# A nanobody against a charged face of a YlmC/YmxH sporulation protein

A protein face that mixes greasy and charged side chains poses a double problem. A binder must cover the nonpolar groups while replacing the water it strips from the polar ones. The target here, a YlmC/YmxH family sporulation protein from Mycoplasmatota, offers isoleucines and a valine on its strands, bordered by acids, lysines and exposed loop backbone.

Target sequence: MLLSELADKDVINEKDGSKIGKITDVEIDTNTGNITSIKVQAGMKIMQLVTRKDATRIPWQNIIKIGNDVIIVDYSYHGKTLKQSSN

Starting nanobody: QVQLQESGGGLVQAGGSLRLSCAASGSITDYLAMTWYRQAPGKQREWVATMRSDGGTYYASSVEGRFTLSRDNAKNTVYLQMNSLKPEDTAVYYCNLLTYDNNYWGQGTQVTVSS

Predicted structure:
């Protein structure tokens, strides 16, 4: 699978079904060539002309399934996390 | 393939109520959640509420306490009861069905809340 194909998928929190974003970067262990984590950014730079400055880092082992147009992840908010827009 | 059909949108005065329905049909196996999103003119689509396949519910803070999810025994139809509606709730409401492989979208239903 190409990285571009992976990046086109919606990354979705399995717990609440909400979209976290899309993959914008990956961490690679250069000794093994393995991807160790994905960096996920909520896709729009809308509010504030602002981008979310920090991508959410999700360890590769937290990926439950890579589907056709979704990536299902086990993701928990730990005090400093992507919040559901407090709408 | 899965098809989603939203219904129940319309024009309502502020403080009023509407009930949206989302019926899913087609080859539905092992889905995770059915979710409502909404998109107001000129804004990005925003998450509203999720009904997990196990019955758990989650709500955006802007609608919690006013909107309530339910489903029928067929488990392929989700309802969004919208009470105490405000003009800022005006949007096209989209239903989404999430599986482990795909997410599917309906065409949307317009909700207009007049003051």

Every structure and binding outcome below is computed, and none is measured. Numbering runs sequentially along each chain, without an antibody scheme. Each candidate is built on the running best, initially the starting nanobody, and compared with it.

## CDR3 and the target's strands

The first candidate carries R52Q+L98V+Y100R. In CDR2, R52 hydrogen-bonds to the backbone of target E14 and K15. In CDR3, L98 rests on target I12 and I72, and Y100 on K65 and I72. The predicted outcome is a decline in binding. R100 forms a salt bridge with target E14, but neither it nor V98 packs against I72, and Q52 loses the E14 backbone bond. The new ion pair probably cannot repay these losses.

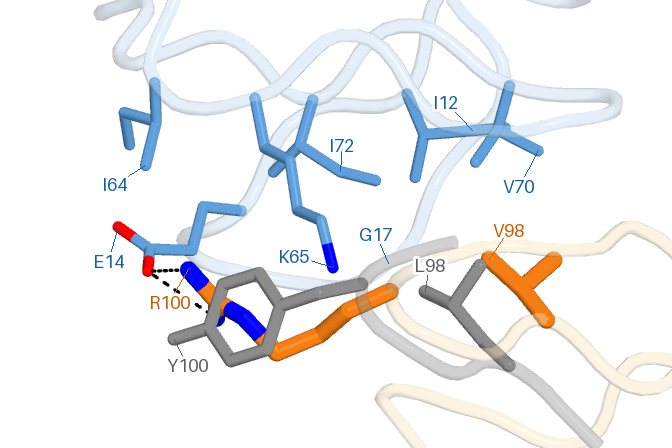
Y100R and L98V near target I12, E14, K65 and I72, with old side chains gray, new ones orange and target residues blue. Here and below, any dashes link polar atoms that lie close in one sampled model; the description keeps to bonds found in a majority of the models.

Next comes T29S+L98I+D101E. T29 in CDR1 has no lasting contact, L98 covers target I12 and I72, and D101 pairs with K65 while its backbone bonds to that of N68 and D69. This binder is expected to grip more tightly, and it becomes the running best. I98 lies on target I12 and G17, E101 keeps the salt bridge and adds a bond to the N68 backbone, and binder Y100 gains one to E14. Glutamate's reach may help, but the credit cannot be divided.

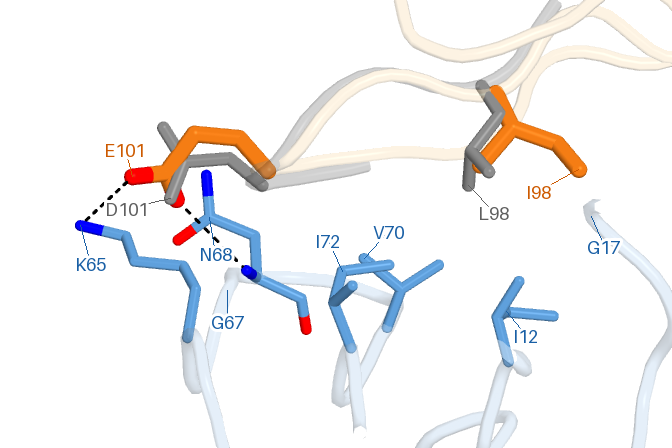
D101E and L98I beside target I12, G17, K65 and N68.

Y58L+Y59V+N103D alters CDR2 and CDR3. Y58 lies against target K15, D16 and Q84, Y59 against S85, and N103 bonds to D10 and touches V70. The prediction is a much worse binder. L58 touches only target D16 and L82, V59 loses contact, and D103 puts a negative charge beside D10. Repulsion and reduced packing plausibly both contribute.

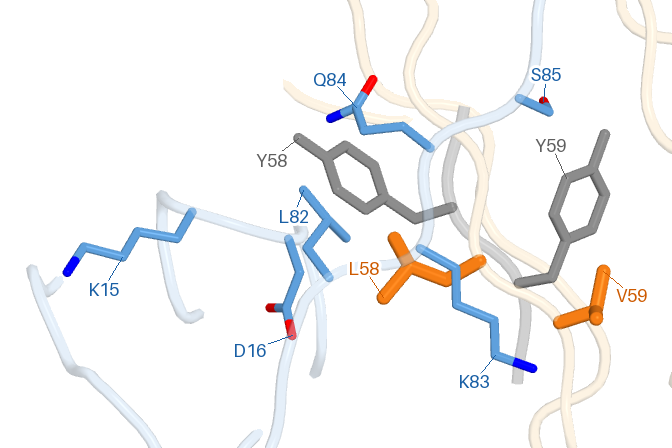
Y58L and Y59V near target K15, D16, Q84 and S85.

In G55Y+Y100H+E101G, the original G55 grazes target N87, Y100 bonds to E14 and covers K65 and I72, and E101 pairs with K65. Predicted binding falls steeply. No reliable placement emerges, so new contacts cannot be read, though glycine necessarily forfeits the salt bridge.

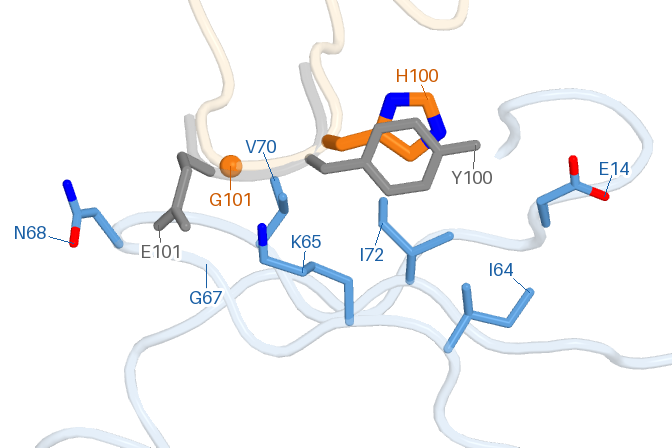
E101G and Y100H with target E14, K65, N68 and I72.

L32Y+Y58H+I98M replaces three packing residues: L32 on target E14, Y58 on K15, D16 and Q84, and I98 on I12 and G17. The modelled grip is far looser than that of the running best. The binder finds no convincing orientation, leaving the cause unresolved.

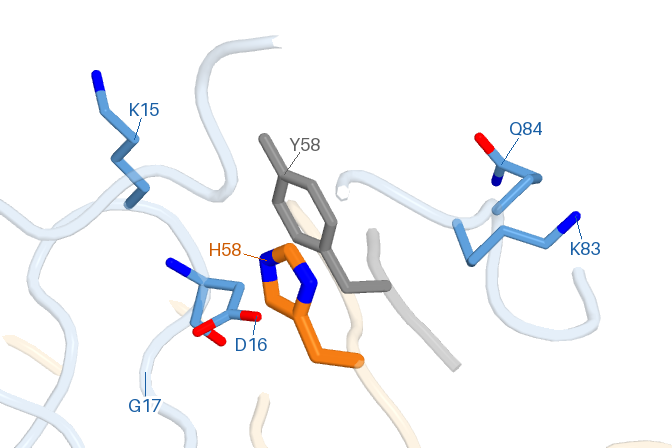
Y58H near target K15, D16, K83 and Q84.

## Facing target E14 and D10

G56E+Y100W+N103F changes a glycine that skims target Q84 and N87, the tyrosine bonded to E14, and the asparagine bonded to D10. The result is predicted to be a worse binder. E56 only brushes the target. W100 and F103 still pack, but neither hydrogen-bonds to its acid, which suggests that bulk does not replace a well-placed donor.

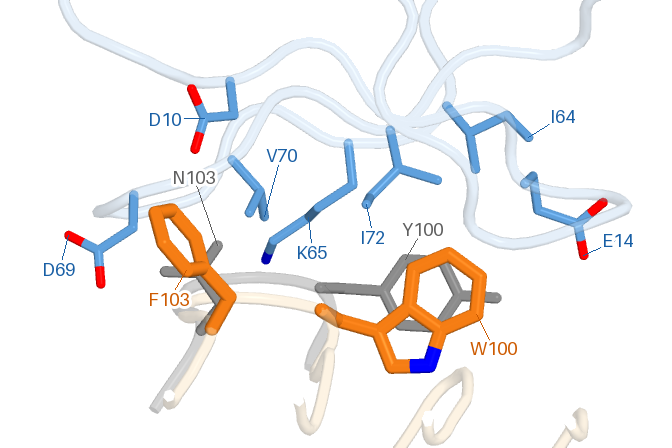
Y100W and N103F among target D10, E14, K65, V70 and I72.

Y100H alone tests the ring that spans target E14, K65 and I72. The computed outcome is a decline. H100 makes only glancing contacts, and a new salt bridge from binder R52 to target E14 does not compensate. The smaller, more polar ring probably covers I72 and the hydrocarbon stem of K65 poorly.

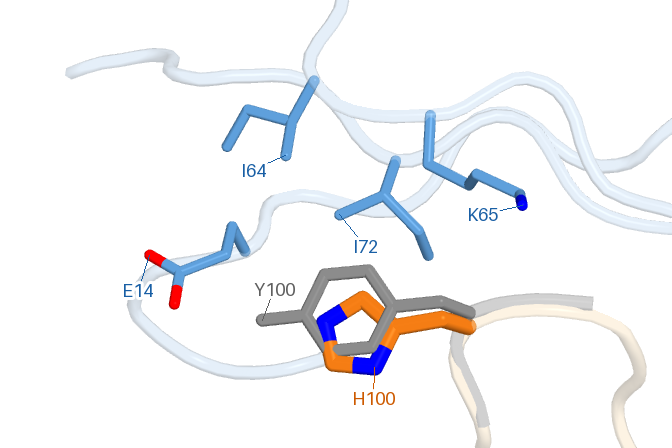
Y100H beside target E14, I64, K65 and I72.

N103Q lengthens the amide that bonds to target D10 and touches V70. Once it is made, the binder is predicted to grip more tightly, and it becomes the running best. Q103 keeps both contacts, and its backbone bonds to target D69, as N103 did in the starting design. The extra methylene may let side chain and backbone satisfy their partners together.

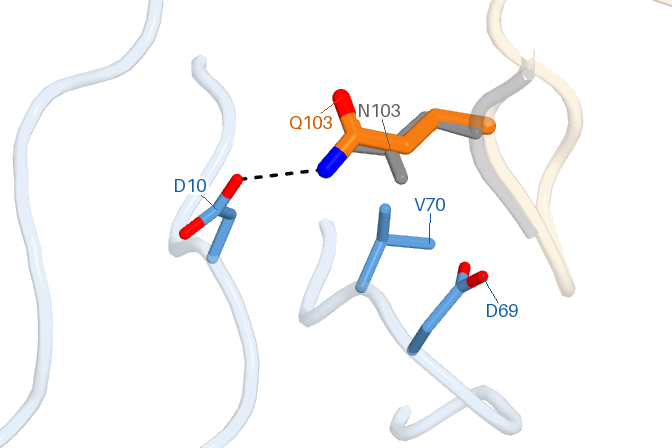
N103Q with target D10, D69 and V70.

R52Q+E101Q+Q103R changes the residues that meet the target's E14 and K15 backbone, K65 and D10, respectively. The model gives a much worse binder, in a shifted position. Q52 keeps the backbone bonds, but neutral Q101 loses the salt bridge. R103 pairs with target D10 yet also approaches K19, so repulsion may offset that attraction.

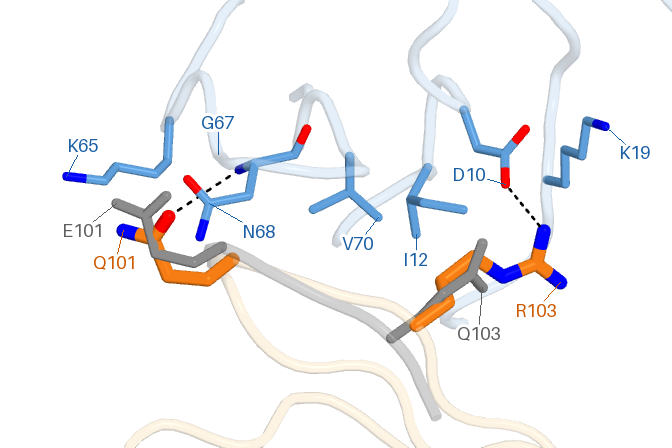
E101Q and Q103R near target D10, K19, K65 and N68.

In T57S+Y100L+E101D, the original T57 bonds to target S85, Y100 bonds to E14 and covers I64, K65 and I72, and E101 engages K65 and the N68 backbone. Binding is expected to decline. S57 loses contact, L100 retains only target I72, and D101 keeps the salt bridge but drops the extra N68 bond. Several modest losses probably add up.

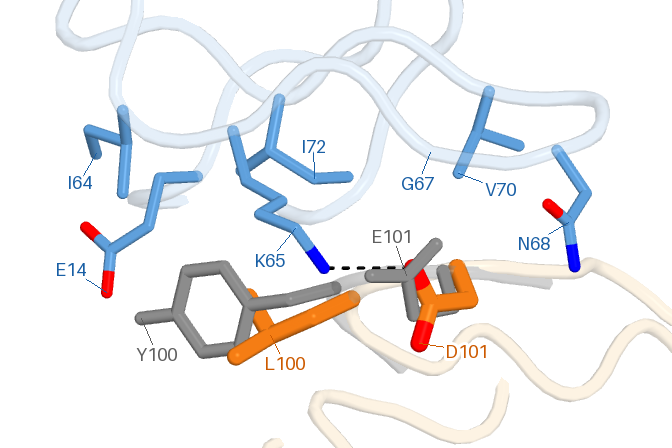
E101D and Y100L with target E14, K65, N68 and I72.

L32I+Y59T+Y100F alters L32, now on target E14 and I72, Y59, now without a stable partner, and Y100, whose hydroxyl can bond to E14. The predicted grip is about as tight as before, and the running best stays. I32 keeps target I72, F100 preserves the packing on I64, K65 and I72, and binder R52 pairs with E14. The ring appears to matter more than its hydroxyl, although R52 may mask the loss.

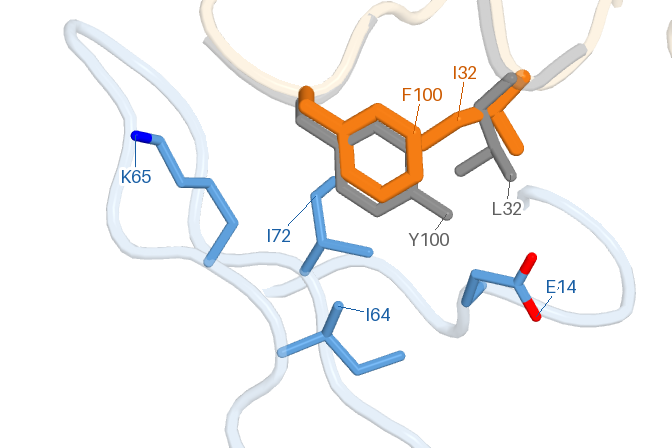
Y100F and L32I beside target E14, I64, K65 and I72.

## CDR2 and the target's tail

G56Q adds a side chain where glycine just brushes target S85. Essentially no change in binding is predicted, and the substitution is not kept. Q56 packs against target Q84, but a contact between flexible polar groups at the rim probably buys little.

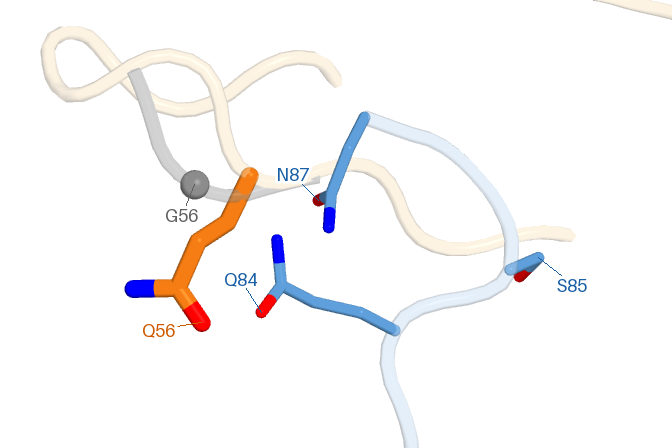
G56Q near target Q84, S85 and N87.

The next candidate is Y58S+Y59R+Q103K. Y58 covers target K15, D16, K83 and Q84 and bonds to Q84, Y59 has no regular partner, and Q103 bonds to D10. The predicted outcome is a decline. K103 forms a salt bridge with target D10, but S58 and R59 hold nothing. The binder shifts, and its Y37, W47 and T50 lose contacts with target K19, S18 and D16. Removing the ring at 58 may loosen this whole flank.

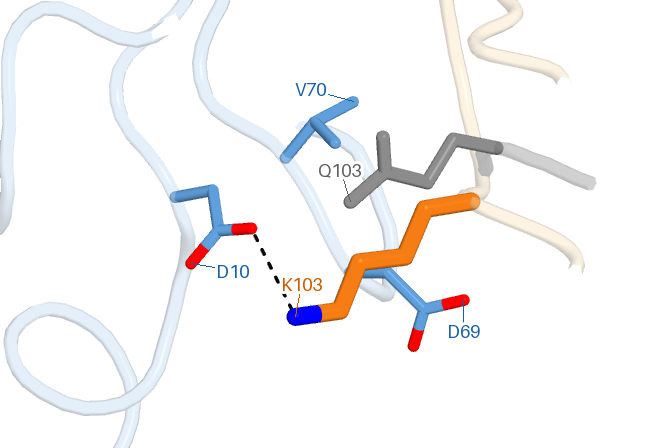
Q103K with target D10, D69 and V70.

Y59V alone replaces the tyrosine that makes no persistent contact. The binder should grip about as tightly, by prediction, and the running best is retained. V59 also stays clear of the target. This suggests that the earlier fall with Y58L+Y59V+N103D came mainly from the other two substitutions.

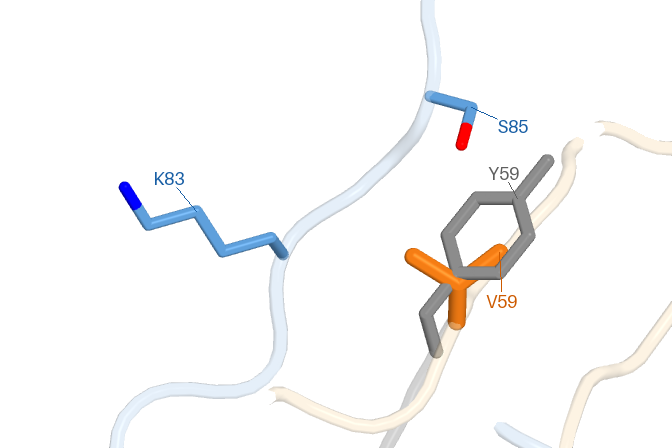
Y59V near target K83 and S85.

## Around the target's E14 to G17 loop

A33F+G56S+T99S changes lightly engaged positions: A33 has no stable contact, G56 grazes target S85, and T99 grazes V70 and I72. The computed result is little change in binding, and none is carried forward. Both serines remain marginal. F33 packs on target I12, E14, D16 and G17, while binder L32 and Y100 lose contacts with E14, and I98 with G17. The new ring seems to trade contacts with its neighbours.

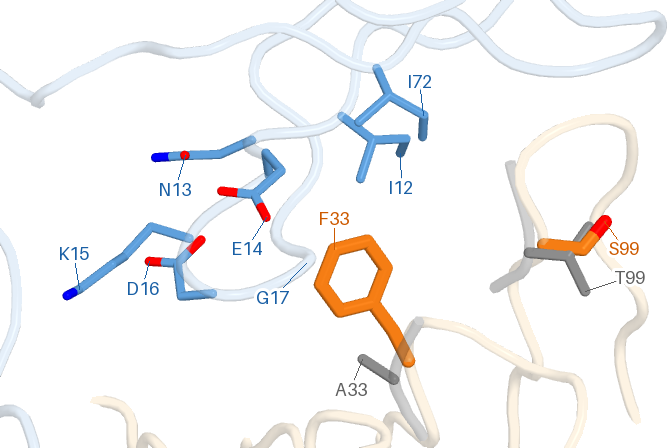
A33F and T99S near target I12, E14, D16, G17 and I72.

In L32T+R52I+N102Q, the original L32 touches target E14 and I72, R52 bonds to the E14 and K15 backbone, and N102 rests on D69. Predicted binding declines sharply. T32 keeps only target I72, I52 merely packs on D16, and Q102 hardly makes contact. The binder shifts, and its Y37, W47 and T50 contacts again disappear. Isoleucine's inability to donate side-chain hydrogen bonds is a likely contributor.

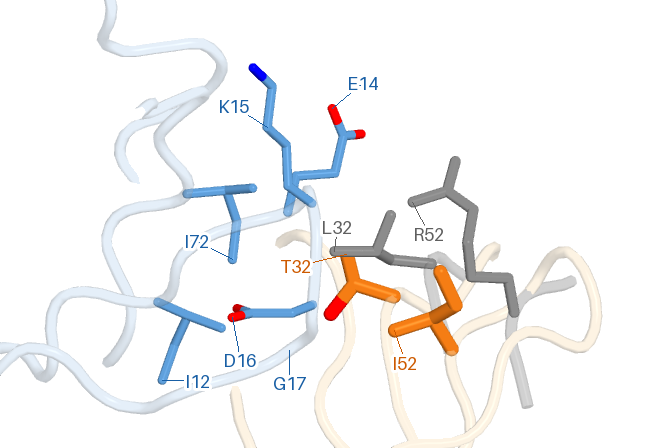
R52I and L32T beside target E14, K15, D16 and I72.

Y58I+I98L+E101D replaces the ring spanning the target's loop and tail, the isoleucine on target I12 and G17, and the glutamate at K65. The modelled grip is looser. I58 touches only target D16, L98 exchanges G17 for V70 and I72, and D101 lacks the extra bond to the N68 backbone. Lost coverage at 58 is a plausible cause, though the two reversions may share responsibility.

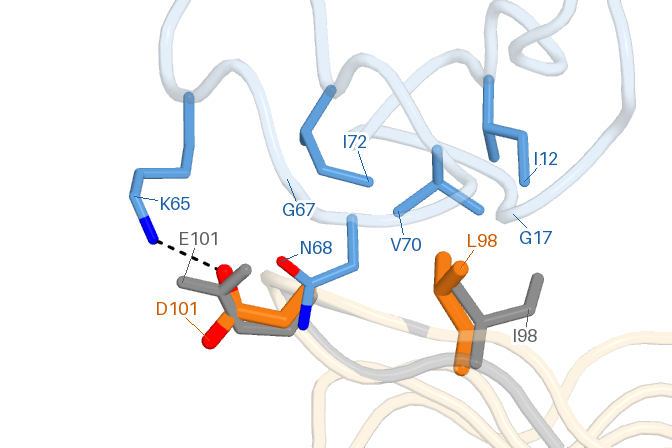
E101D and I98L among target I12, G17, K65, N68 and I72.

T50I+Y100W+E101D changes T50, which bonds to the backbone of target D16, along with Y100 over I64, K65 and I72 and E101 at K65. The prediction is a far worse binder, with no dependable geometry. W100 and D101 have each appeared in milder declines, which casts suspicion on losing the T50 hydroxyl without isolating it.

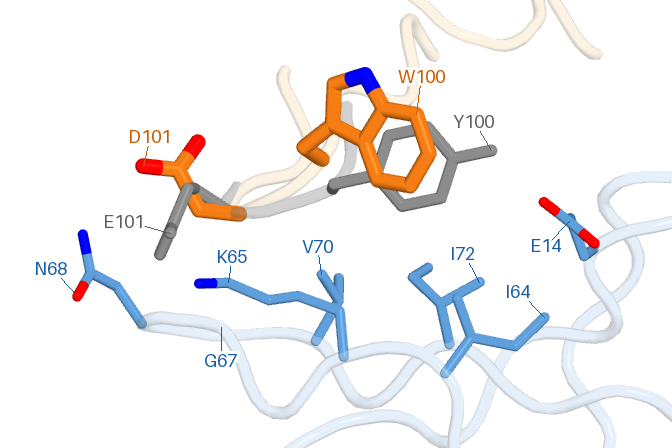
Y100W and E101D laid onto the earlier design's pose, near target E14, K65, N68 and I72.

R52I+Y59S+Y100R replaces the arginine bonded to the target's E14 and K15 backbone, the unengaged Y59, and the ring on I64, K65 and I72. The computed outcome is a large decline. No trustworthy complex forms to explain it, though giving up both the backbone bonds and the aromatic cover could plausibly release the binder.

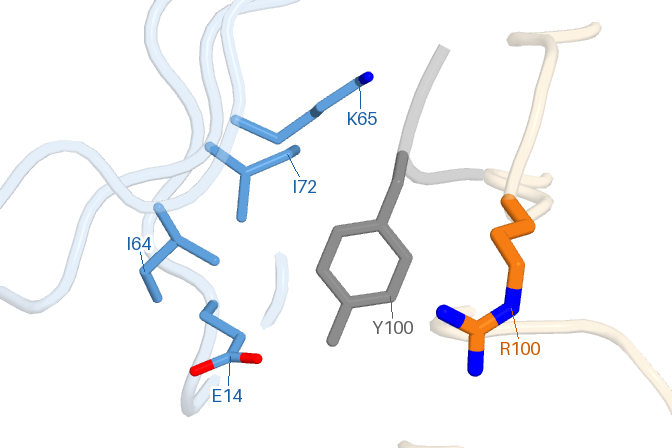
Y100R laid onto the earlier design's pose, with target E14, I64, K65 and I72.

## The interface as a whole

The best design carries T29S+L98I+D101E+N103Q. It is predicted to bind far better than the starting nanobody, and its modelled interface is moderately confident.

Final sequence: QVQLQESGGGLVQAGGSLRLSCAASGSISDYLAMTWYRQAPGKQREWVATMRSDGGTYYASSVEGRFTLSRDNAKNTVYLQMNSLKPEDTAVYYCNLITYENQYWGQGTQVTVSS

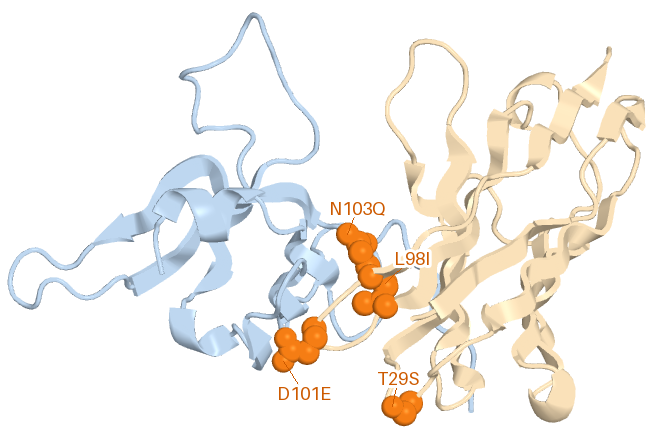
The final complex, with the target pale blue, the binder pale orange and side chains that differ from the start as orange spheres.

In CDR3, the predictions favor a six-membered aromatic ring at 100, tyrosine or phenylalanine, over target I64, K65 and I72, and glutamine at 103 facing D10. They also support isoleucine at 98 on target I12 and G17, and glutamate at 101 pairing with K65 while its backbone binds the N68 and D69 loop, although neither was tested alone.

In CDR2, they favor keeping the hydrogen-bonding T50 and R52 against the backbone of the target's E14 to D16 loop, and tyrosine at 58 spanning that loop and the tail. This evidence comes from combined substitutions. Binder positions 56 and 59 appear tolerant but offer little gain.

The predictions argue against histidine at 100 and, less directly, against tryptophan, leucine or arginine there, a charge of either sign at 103, and loss of the acid at 101. On this mixed surface, they favor well-fitted rings and hydrogen bonds over salt bridges gained at the expense of existing contacts.